Researcher: The target is SSA_0709, a bacterial protein of the UPF0213 family. Its site spans strands, helices and loops, and the binder is an antibody Fv, numbered sequentially along each chain.

Target: MENKAYMYVLECGDGSLYTGYTTDVQARLKKHQAGKGAKYTRARLPVTLLYQEEHPSKPAAMSAEALFKKKTRQAKLAYIKERTQNA

Starting design: VH: QVQLQQSGPRLVRPSQTLSLTCAISGDSVSAEMAQWSWIRQSPSRGLEWLGRTQFRGSWENKYAVSVESRITVNPDTSRNQFTLQLNSVTPEDTALYYCARLLIVDQDLSEDGYWGQGTLVTVSS VL: QSALTQPASVSGSPGQSITISCTGTSSDVRAFDTVHWYQQHPDKAPKVLLYEVSKRASGVSSRFSGSKSGNTASLTISGLQAEDQADYHCQSFIRGLGFVFGGGTKLTVL

The two are predicted to dock like this:
Amino acid sequence: MENKAYMYVLECGDGSLYTGYTTDVQARLKKHQAGKGAKYTRARLPVTLLYQEEHPSKPAAMSAEALFKKKTRQAKLAYIKERTQNA
Amino acid sequence: QVQLQQSGPRLVRPSQTLSLTCAISGDSVSAEMAQWSWIRQSPSRGLEWLGRTQFRGSWENKYAVSVESRITVNPDTSRNQFTLQLNSVTPEDTALYYCARLLIVDQDLSEDGYWGQGTLVTVSS
Amino acid sequence: QSALTQPASVSGSPGQSITISCTGTSSDVRAFDTVHWYQQHPDKAPKVLLYEVSKRASGVSSRFSGSKSGNTASLTISGLQAEDQADYHCQSFIRGLGFVFGGGTKLTVL
């Protein structure tokens, strides 16, 4: 019934952050790196994966993405640091 | 409020190394993924981004191709500053030098940029 | 030589509109989605005026607008005022080059 999904964050070539959701982070990252992901990332190649988090469903990952996008850059980076240091 | 204060000599002789310092207040030079840049300005070339340093778990630097063989940008966490070192200068390196944290546009939001006051450096005999 | 070309100078009279162009030499048109515009008054550091082609920085008058067509970004200033007399710079991120500024345009208000 529930398919796991991910919210993920890319660092772009200019240092900007791109937030998305997907069911397959590796496949989505490869698409971005090939310039076939999003208009935003195509303009700012190369991109690297900075962060990902698992959610129990697509709607949950989409909600997480929407909330994350509202954060300032400083808050986004603090969020990522907290989550990766407590692993 | 982030503020950037520059210091360093204003006259450098040809073939020597130009060295400038940028002191940061209101933030840390080691703030995660903050990009601390040097930019210069001359009448003939306008504004020219030279390079930056960034802490991303470790220190990462990126430099403009035009100067990459001569430039180093170094952080100093104990003094909360970063420096420019440009080797083997010529009169063509005469310029107004700025340190900055340039505007970074994230997908939905941007942060303000911050610039130092500028230091005019003359390279001559 | 910059990868972004601007006219060296432009002039206009109070109340008129002027346009400053910023043209890239890159064949990748998508690089021009990241164009920023800076205003610089004498003896001052540059300040961001527009970012990502057309978005105004906080506190910037709607008299300033931006657009892009192909490899050319344009800054338009309507209703020129004396205080608009300044240098204007475009800036983009270009893969392989990093951050690149145009040569700058001196605007004179007559």
């Amino acid at each position: 019934m529930e398919n796991k999904a991910y919210m993920y964050v890319l660092e772009c070539g200019d240092g900007s952050l791109y937030t998305g959701y997907t069911t397959d982070v590796q496949a989505r990252l490869k698409k971005h790196q090939a310039g076939k992901g999003a208009k935003y990332t195509r303009a700012r190649l190369p991109v690297t994966l900075l962060y990902q988090e698992e959610h129990p469903s697509k709607p949950a990952a989409m909600s997480a993405e929407a909330l994350f996008k509202k954060k300032t850059r400083q808050a986004k980076l603090a969020y990522i640091k907290e989550r990766t240091q407590n692993a | 409020q982030v503020q950037l204060q520059q210091s360093g000599p204003r006259l450098v002789r040809p073939s020597q190394t130009l060295s400038l310092t940028c002191a940061i207040s209101g933030d840390s030079v080691s703030a995660e993924m903050a990009q601390w840049s040097w930019i210069r300005q001359s009448p003939s070339r306008g504004l020219e981004w030279l390079g930056r340093t960034q802490f991303r778990g470790s220190w990462e630097n990126k430099y403009a191709v035009s100067v990459e063989s001569r430039i180093t940008v170094n952080p100093d966490t104990s003094r909360n500053q970063f420096t420019l070192q440009l080797n083997s200068v010529t009169p063509e390196d005469t310029a107004l030098y700025y340190c900055a944290r340039l505007l970074i546009v994230d997908q939905d939001l941007s942060e303000d940029g911050y610039w130092g006051q500028g230091t005019l450096v003359t390279v001559s005999s | 030589q910059s990868a972004l070309t601007q006219p060296a100078s432009v002039s206009g009279s109070p109340g008129q509109s002027i346009t400053i162009s910023c043209t890239g030499t890159s064949s990748d048109v998508r690089a021009f989605d990241t164009v920023h515009w800076y205003q610089q008054h004498p003896d001052k550091a540059p300040k961001v005026l527009l970012y990502e082609v057309s978005k105004r920085a906080s506190g910037v008058s709607s008299r300033f607008s931006g657009s892009k067509s192909g490899n050319t970004a344009s800054l338009t200033i309507s209703g020129l005022q004396a205080e608009d007399q300044a240098d204007y710079h475009c800036q983009s991120f270009i893969r392989g080059l990093g951050f690149v500024f145009g040569g700058g345009t001196k605007l004179t208000v007559l």

Modeller: All structures and outcomes here are computed rather than measured, with each mutation judged by how a prediction model scores the interface. At the start, the heavy-chain CDR-H3 loop lies along target S16 to T19, while CDR-H1 and CDR-H2 meet target E11. The light chain covers target G13, D14 and R42 to L45.

Researcher: What does light-chain F93L do?

Modeller: Predicted affinity is far lower than for the start. The phenylalanine, in CDR-L3, rests against target G13, D14 and R44. With leucine there is no reliable model of the complex, so I can only infer that this surface needs a broad, flat ring.

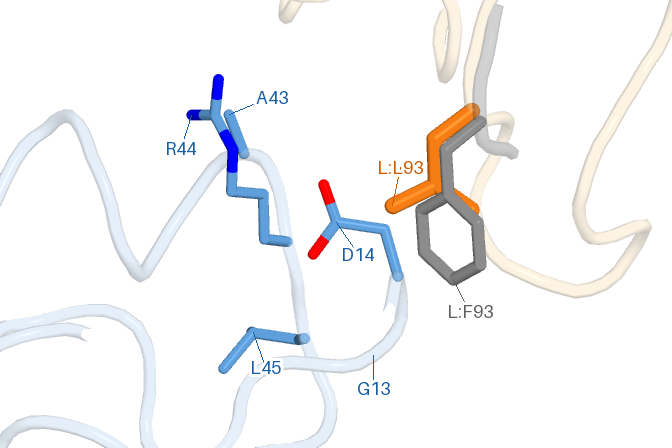
Light-chain F93L beside target G13, D14 and R44, with the old side chain gray, the new one orange and target residues blue. Each close-up shows one of several predicted models, with close polar atoms joined by dashes; only those that persist from model to model count as bonds in the text.

Researcher: How about light-chain E52G with F99R?

Modeller: That mutant is inferior by the score. Glycine removes the CDR-L2 salt bridge to target R44, and arginine replaces the phenylalanine's packing against target D14 with a hydrogen bond to its backbone. Either change could be responsible.

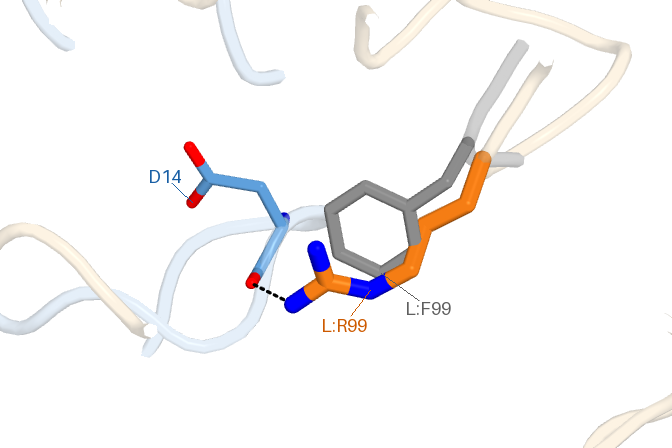
Light-chain F99R beside target D14.

Researcher: And heavy-chain Q107M with light-chain R95M?

Modeller: Predicted affinity is lower. The glutamine hydrogen-bonds with target L17, T19 and Y40 and lies against Y18, whereas methionine finds no lasting contact. Light-chain position 95 touches target L45 either way, so I suspect the lost polar anchor in CDR-H3, though the mutations are not separated.

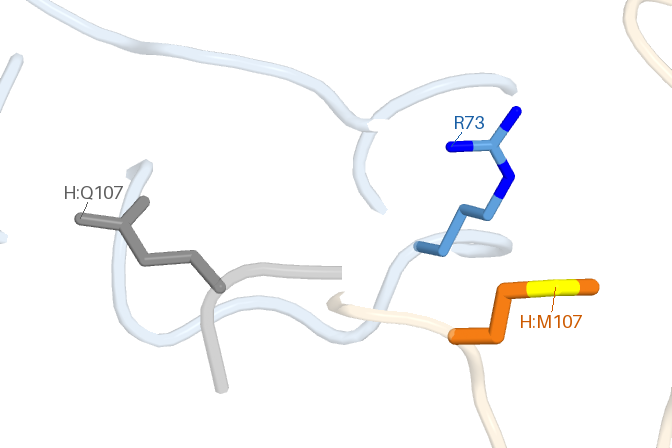
Heavy-chain Q107M with target R73, the old binder superimposed on the new pose.

Researcher: What happens with heavy-chain V105S, D106I and D108T plus light-chain D33N?

Modeller: By the score it is far inferior. The original heavy-chain residues engage target Y40, L17, R73 and K69, while the light-chain aspartate only grazes the site. The mutant cannot be placed with confidence. Stripping acidic groups opposite a basic surface may contribute.

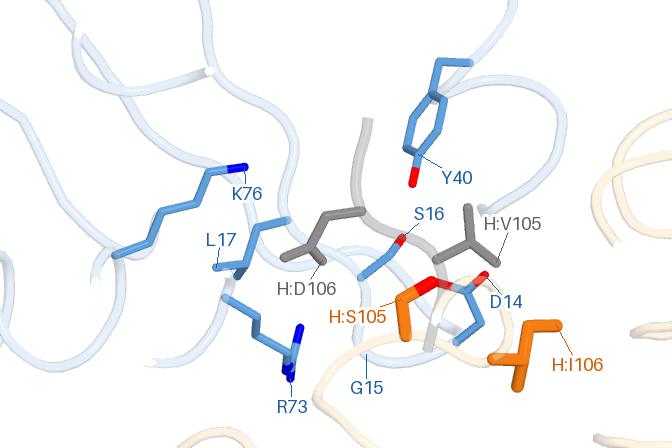
Heavy-chain D106I and V105S overlaid on the earlier design's pose, near target L17, Y40 and R73.

Researcher: What about heavy-chain D106S with L109F?

Modeller: Predicted affinity is essentially unchanged, and the start remains the running best. Serine gives up the salt bridge to target R73 and the hydrogen bond to the L17 backbone, while phenylalanine settles against target T72. Either the new packing offsets the loss, or the aspartate matters less than its contacts suggest.

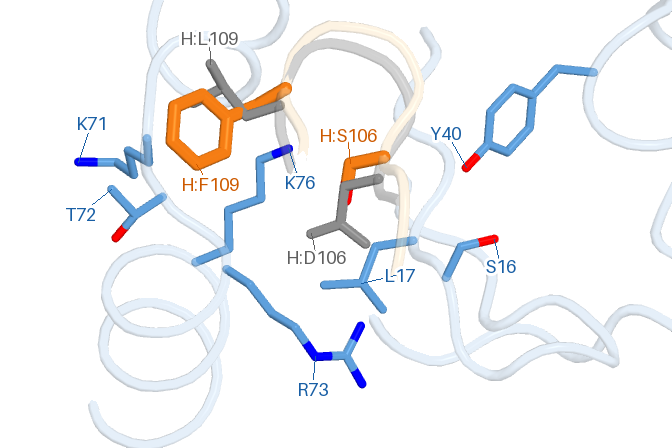
Heavy-chain D106S and L109F with target L17, T72 and R73.

Researcher: How does heavy-chain I104T with light-chain F93L compare?

Modeller: It is far inferior by the score. The isoleucine, in CDR-H3, lies against target S16 and R73, and the phenylalanine covers target G13, D14 and R44. The mutant's position on the target is too uncertain to show new contacts. Light-chain F93L causes a large drop by itself, so the effect of the smaller, polar threonine remains unknown.

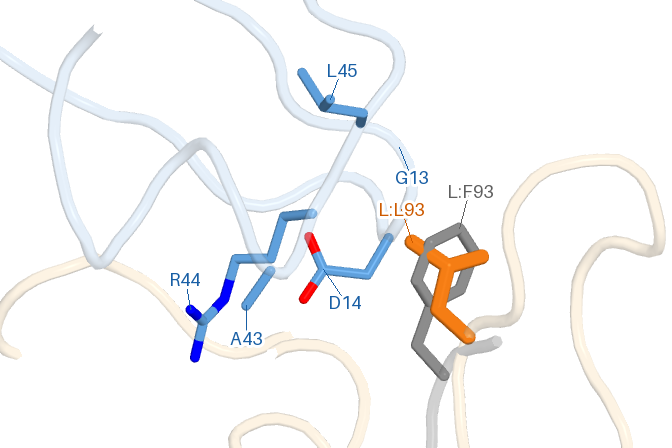
Light-chain F93L with target G13, D14, A43, R44 and L45.

Researcher: And heavy-chain R56N with D106Y?

Modeller: This pair has lower predicted affinity. In CDR-H2, the short, neutral asparagine loses arginine's salt bridge to target E11 and hydrogen bond to T48. Tyrosine still lies against target L17 and hydrogen-bonds to R73, but without a charge. Losing charge pairing at both places may explain it.

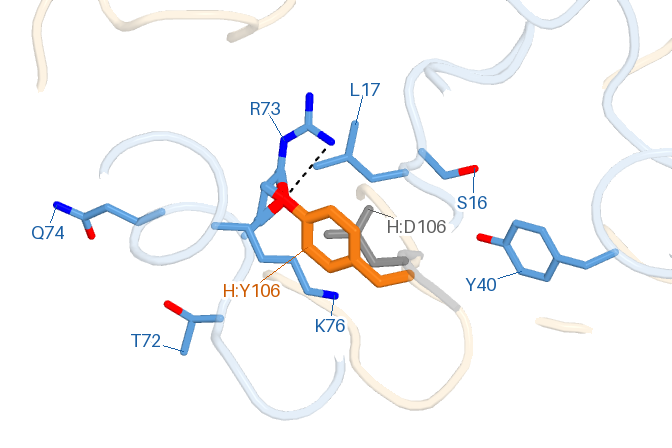
Heavy-chain D106Y with target S16, L17, R73 and K76.

Researcher: How does heavy-chain Q54R with R56Y fare?

Modeller: Predicted affinity is higher, making this the running best. Glutamine only brushes target E11, but the longer, positive arginine forms a salt bridge with it. Tyrosine gives up the old bridge from heavy-chain position 56, instead leaning on target L50 and hydrogen-bonding to its backbone. CDR-H2 thus seems to keep its charge pairing while gaining another foothold.

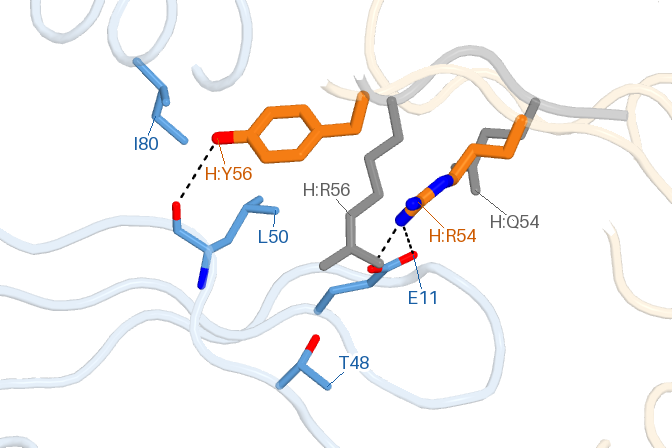
Heavy-chain R56Y and Q54R with target E11, T48 and L50.

Researcher: On that background, what do heavy-chain M33R and Q35N do?

Modeller: They are inferior by the score. In CDR-H1, arginine keeps methionine's packing against target E11, L50 and L77 and adds a salt bridge to E11, but the backbone hydrogen bond to target R73 disappears. Asparagine loses glutamine's faint contacts. Perhaps a charge sits poorly beside the target leucines.

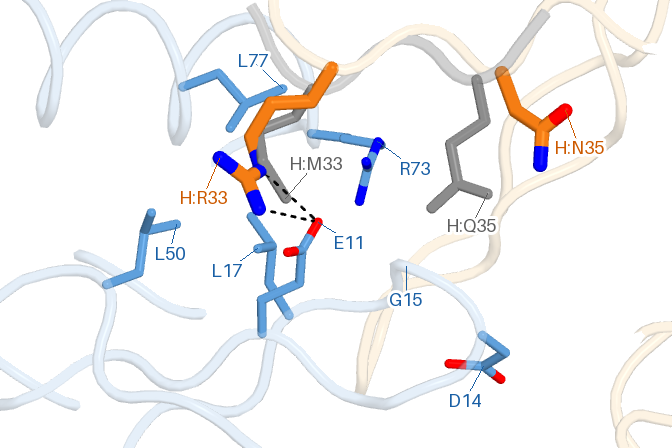
Heavy-chain M33R and Q35N with target E11, L50, R73 and L77.

Researcher: What about light-chain F93I?

Modeller: Predicted affinity is far lower. Isoleucine still meets target G13 and D14 but no longer R44. Aromatic rings pack well against arginine, and losing that would fit the results for both leucine and isoleucine.

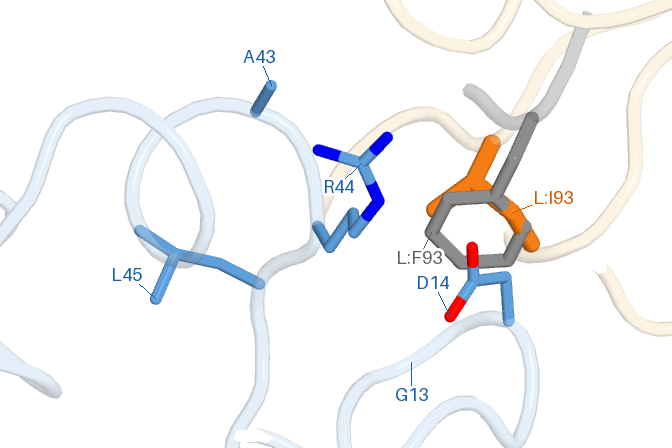
Light-chain F93I with target G13, D14 and R44.

Researcher: And heavy-chain Q35L?

Modeller: It is superior by the score and joins the running best. Both side chains only skim target D14 and G15, and leucine drops a marginal contact with E11, so the contacts don't explain the gain.

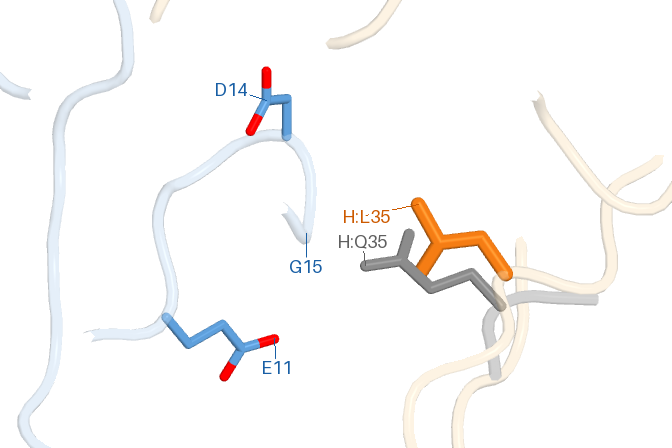
Heavy-chain Q35L near target E11, D14 and G15.

Researcher: What comes of heavy-chain V105N, Q107F and S110Y with light-chain R30K?

Modeller: Lower predicted affinity. Phenylalanine contacts target Y40 but loses glutamine's packing with Y18 and its hydrogen bond to the T19 backbone. The light-chain lysine lets go of target R42 and A43. Heavy-chain position 105 keeps its backbone bond to target Y40, and position 110 stays out of steady contact, so the other mutations are likelier causes.

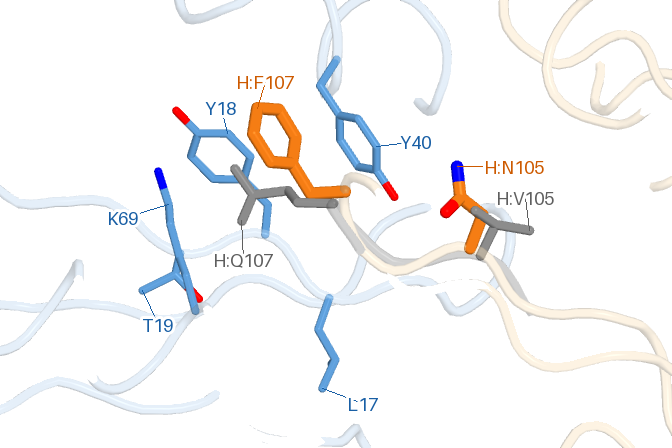
Heavy-chain Q107F and V105N with target Y18, T19 and Y40.

Researcher: And heavy-chain E32D, L35M, Y56K and Q107D?

Modeller: Predicted affinity is higher, and all four enter the running best. Heavy-chain D107 pairs backbone to backbone with target L17, hydrogen-bonds to both the backbone and side chain of T19, and forms a salt bridge with K76. A short acid appears well suited to that polar, basic spot.

Heavy-chain K56 trades packing against target L50 for a salt bridge with E11. Heavy-chain M35 now rests on target G15, while heavy-chain D32 draws back from target L77. No single mutation can take the credit.

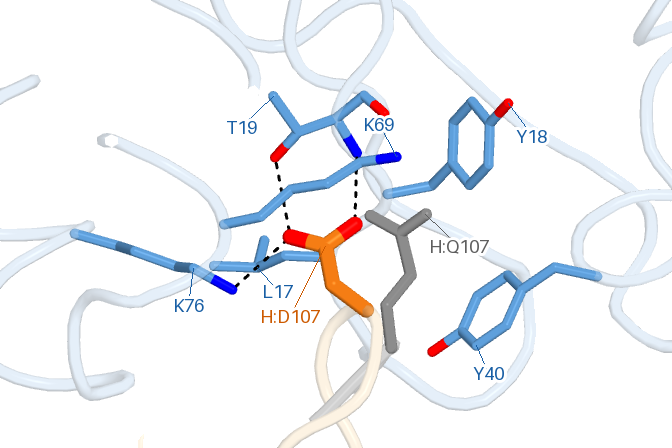
Heavy-chain Q107D with target L17, Y18, T19 and K76.

Researcher: From there, what about heavy-chain V105Y and D107E with light-chain E52D and F93L?

Modeller: The mutant is far inferior by the score, with no dependable pose. The acidic swaps keep their charge but alter their reach toward target K76 and R44. Light-chain F93L, already damaging alone, could account for the drop, so this says little about those swaps.

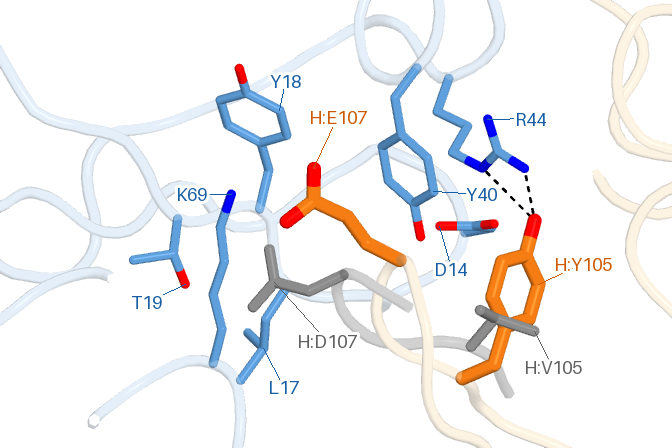
Heavy-chain D107E and V105Y with target L17, T19 and Y40.

Researcher: What does light-chain T34Y do?

Modeller: It makes predicted affinity far lower. Threonine, in CDR-L1, sits against target A43 and R44. Tyrosine keeps the latter contact and hydrogen-bonds to target D14, but heavy-chain M35 and I104 come away from target G15. The bulky ring may disturb the neighbouring fit.

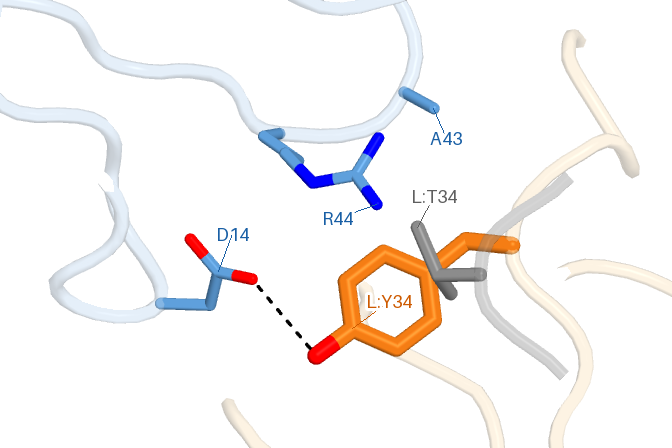
Light-chain T34Y with target D14, A43 and R44.

Researcher: And heavy-chain D106K with light-chain F99M?

Modeller: By the score, far inferior. Lysine abandons target L17 and R73 for Y40 and K76, and neighbouring heavy-chain D107 loses its backbone pairing with target L17. Methionine fails to keep the ring's contact with target D14. A positive charge among basic target residues is plausibly more disruptive than the earlier serine, though both mutations may contribute.

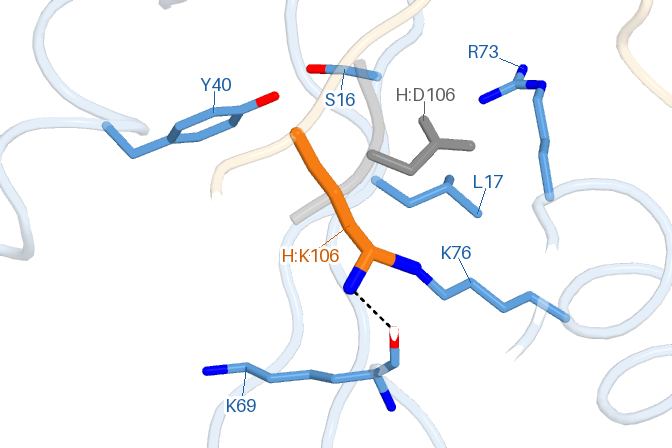
Heavy-chain D106K with target L17, Y40, R73 and K76.

Researcher: How does heavy-chain V105Y fare alone?

Modeller: Predicted affinity is far lower. Valine's backbone hydrogen bond to target Y40 vanishes, and tyrosine only grazes S16 and Y40. Heavy-chain D106 and D107 also lose contacts with target L17, suggesting that the larger side chain shifts the loop off the strand.

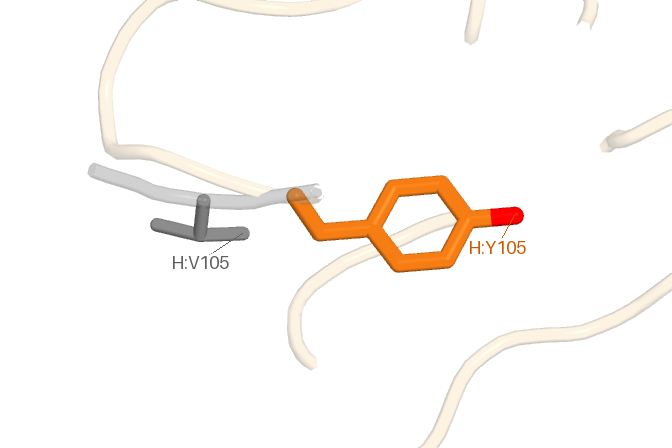
Close-up of heavy-chain V105Y.

Researcher: Which design is best overall?

Modeller: The one carrying heavy-chain E32D, Q35M, Q54R, R56K and Q107D relative to the start, with the light chain unchanged. Its predicted affinity is far higher, and its interface is modelled with confidence.

Final design: VH: QVQLQQSGPRLVRPSQTLSLTCAISGDSVSADMAMWSWIRQSPSRGLEWLGRTRFKGSWENKYAVSVESRITVNPDTSRNQFTLQLNSVTPEDTALYYCARLLIVDDDLSEDGYWGQGTLVTVSS VL: QSALTQPASVSGSPGQSITISCTGTSSDVRAFDTVHWYQQHPDKAPKVLLYEVSKRASGVSSRFSGSKSGNTASLTISGLQAEDQADYHCQSFIRGLGFVFGGGTKLTVL

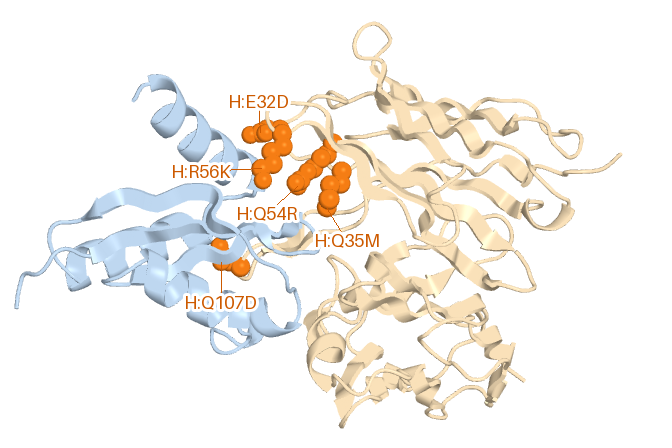
The whole final complex, target pale blue and binder pale orange, with side chains that differ from the start as orange spheres.

Researcher: So what does this target want from a binder?

Modeller: The predictions favor a CDR-H3 fitted closely along target L17 to T19, with compact heavy-chain V105, D106 facing target R73, and D107 reaching target T19 and K76. Heavy-chain position 106 tolerates serine, at least alongside L109F. They also favor basic heavy-chain residues at 54 and 56 around target E11, and nonpolar ones at 33 and 35. In the light chain, aromatic F93 and small T34 have the clearest support, with weaker evidence for acidic E52 opposite target R44 and aromatic F99 against target D14.

They argue against aliphatic replacements at light-chain 93 and a bulky tyrosine at light-chain 34 or heavy-chain 105. From combined mutations only, they also disfavor a positive charge at heavy-chain 106 and hydrophobic side chains at heavy-chain 107.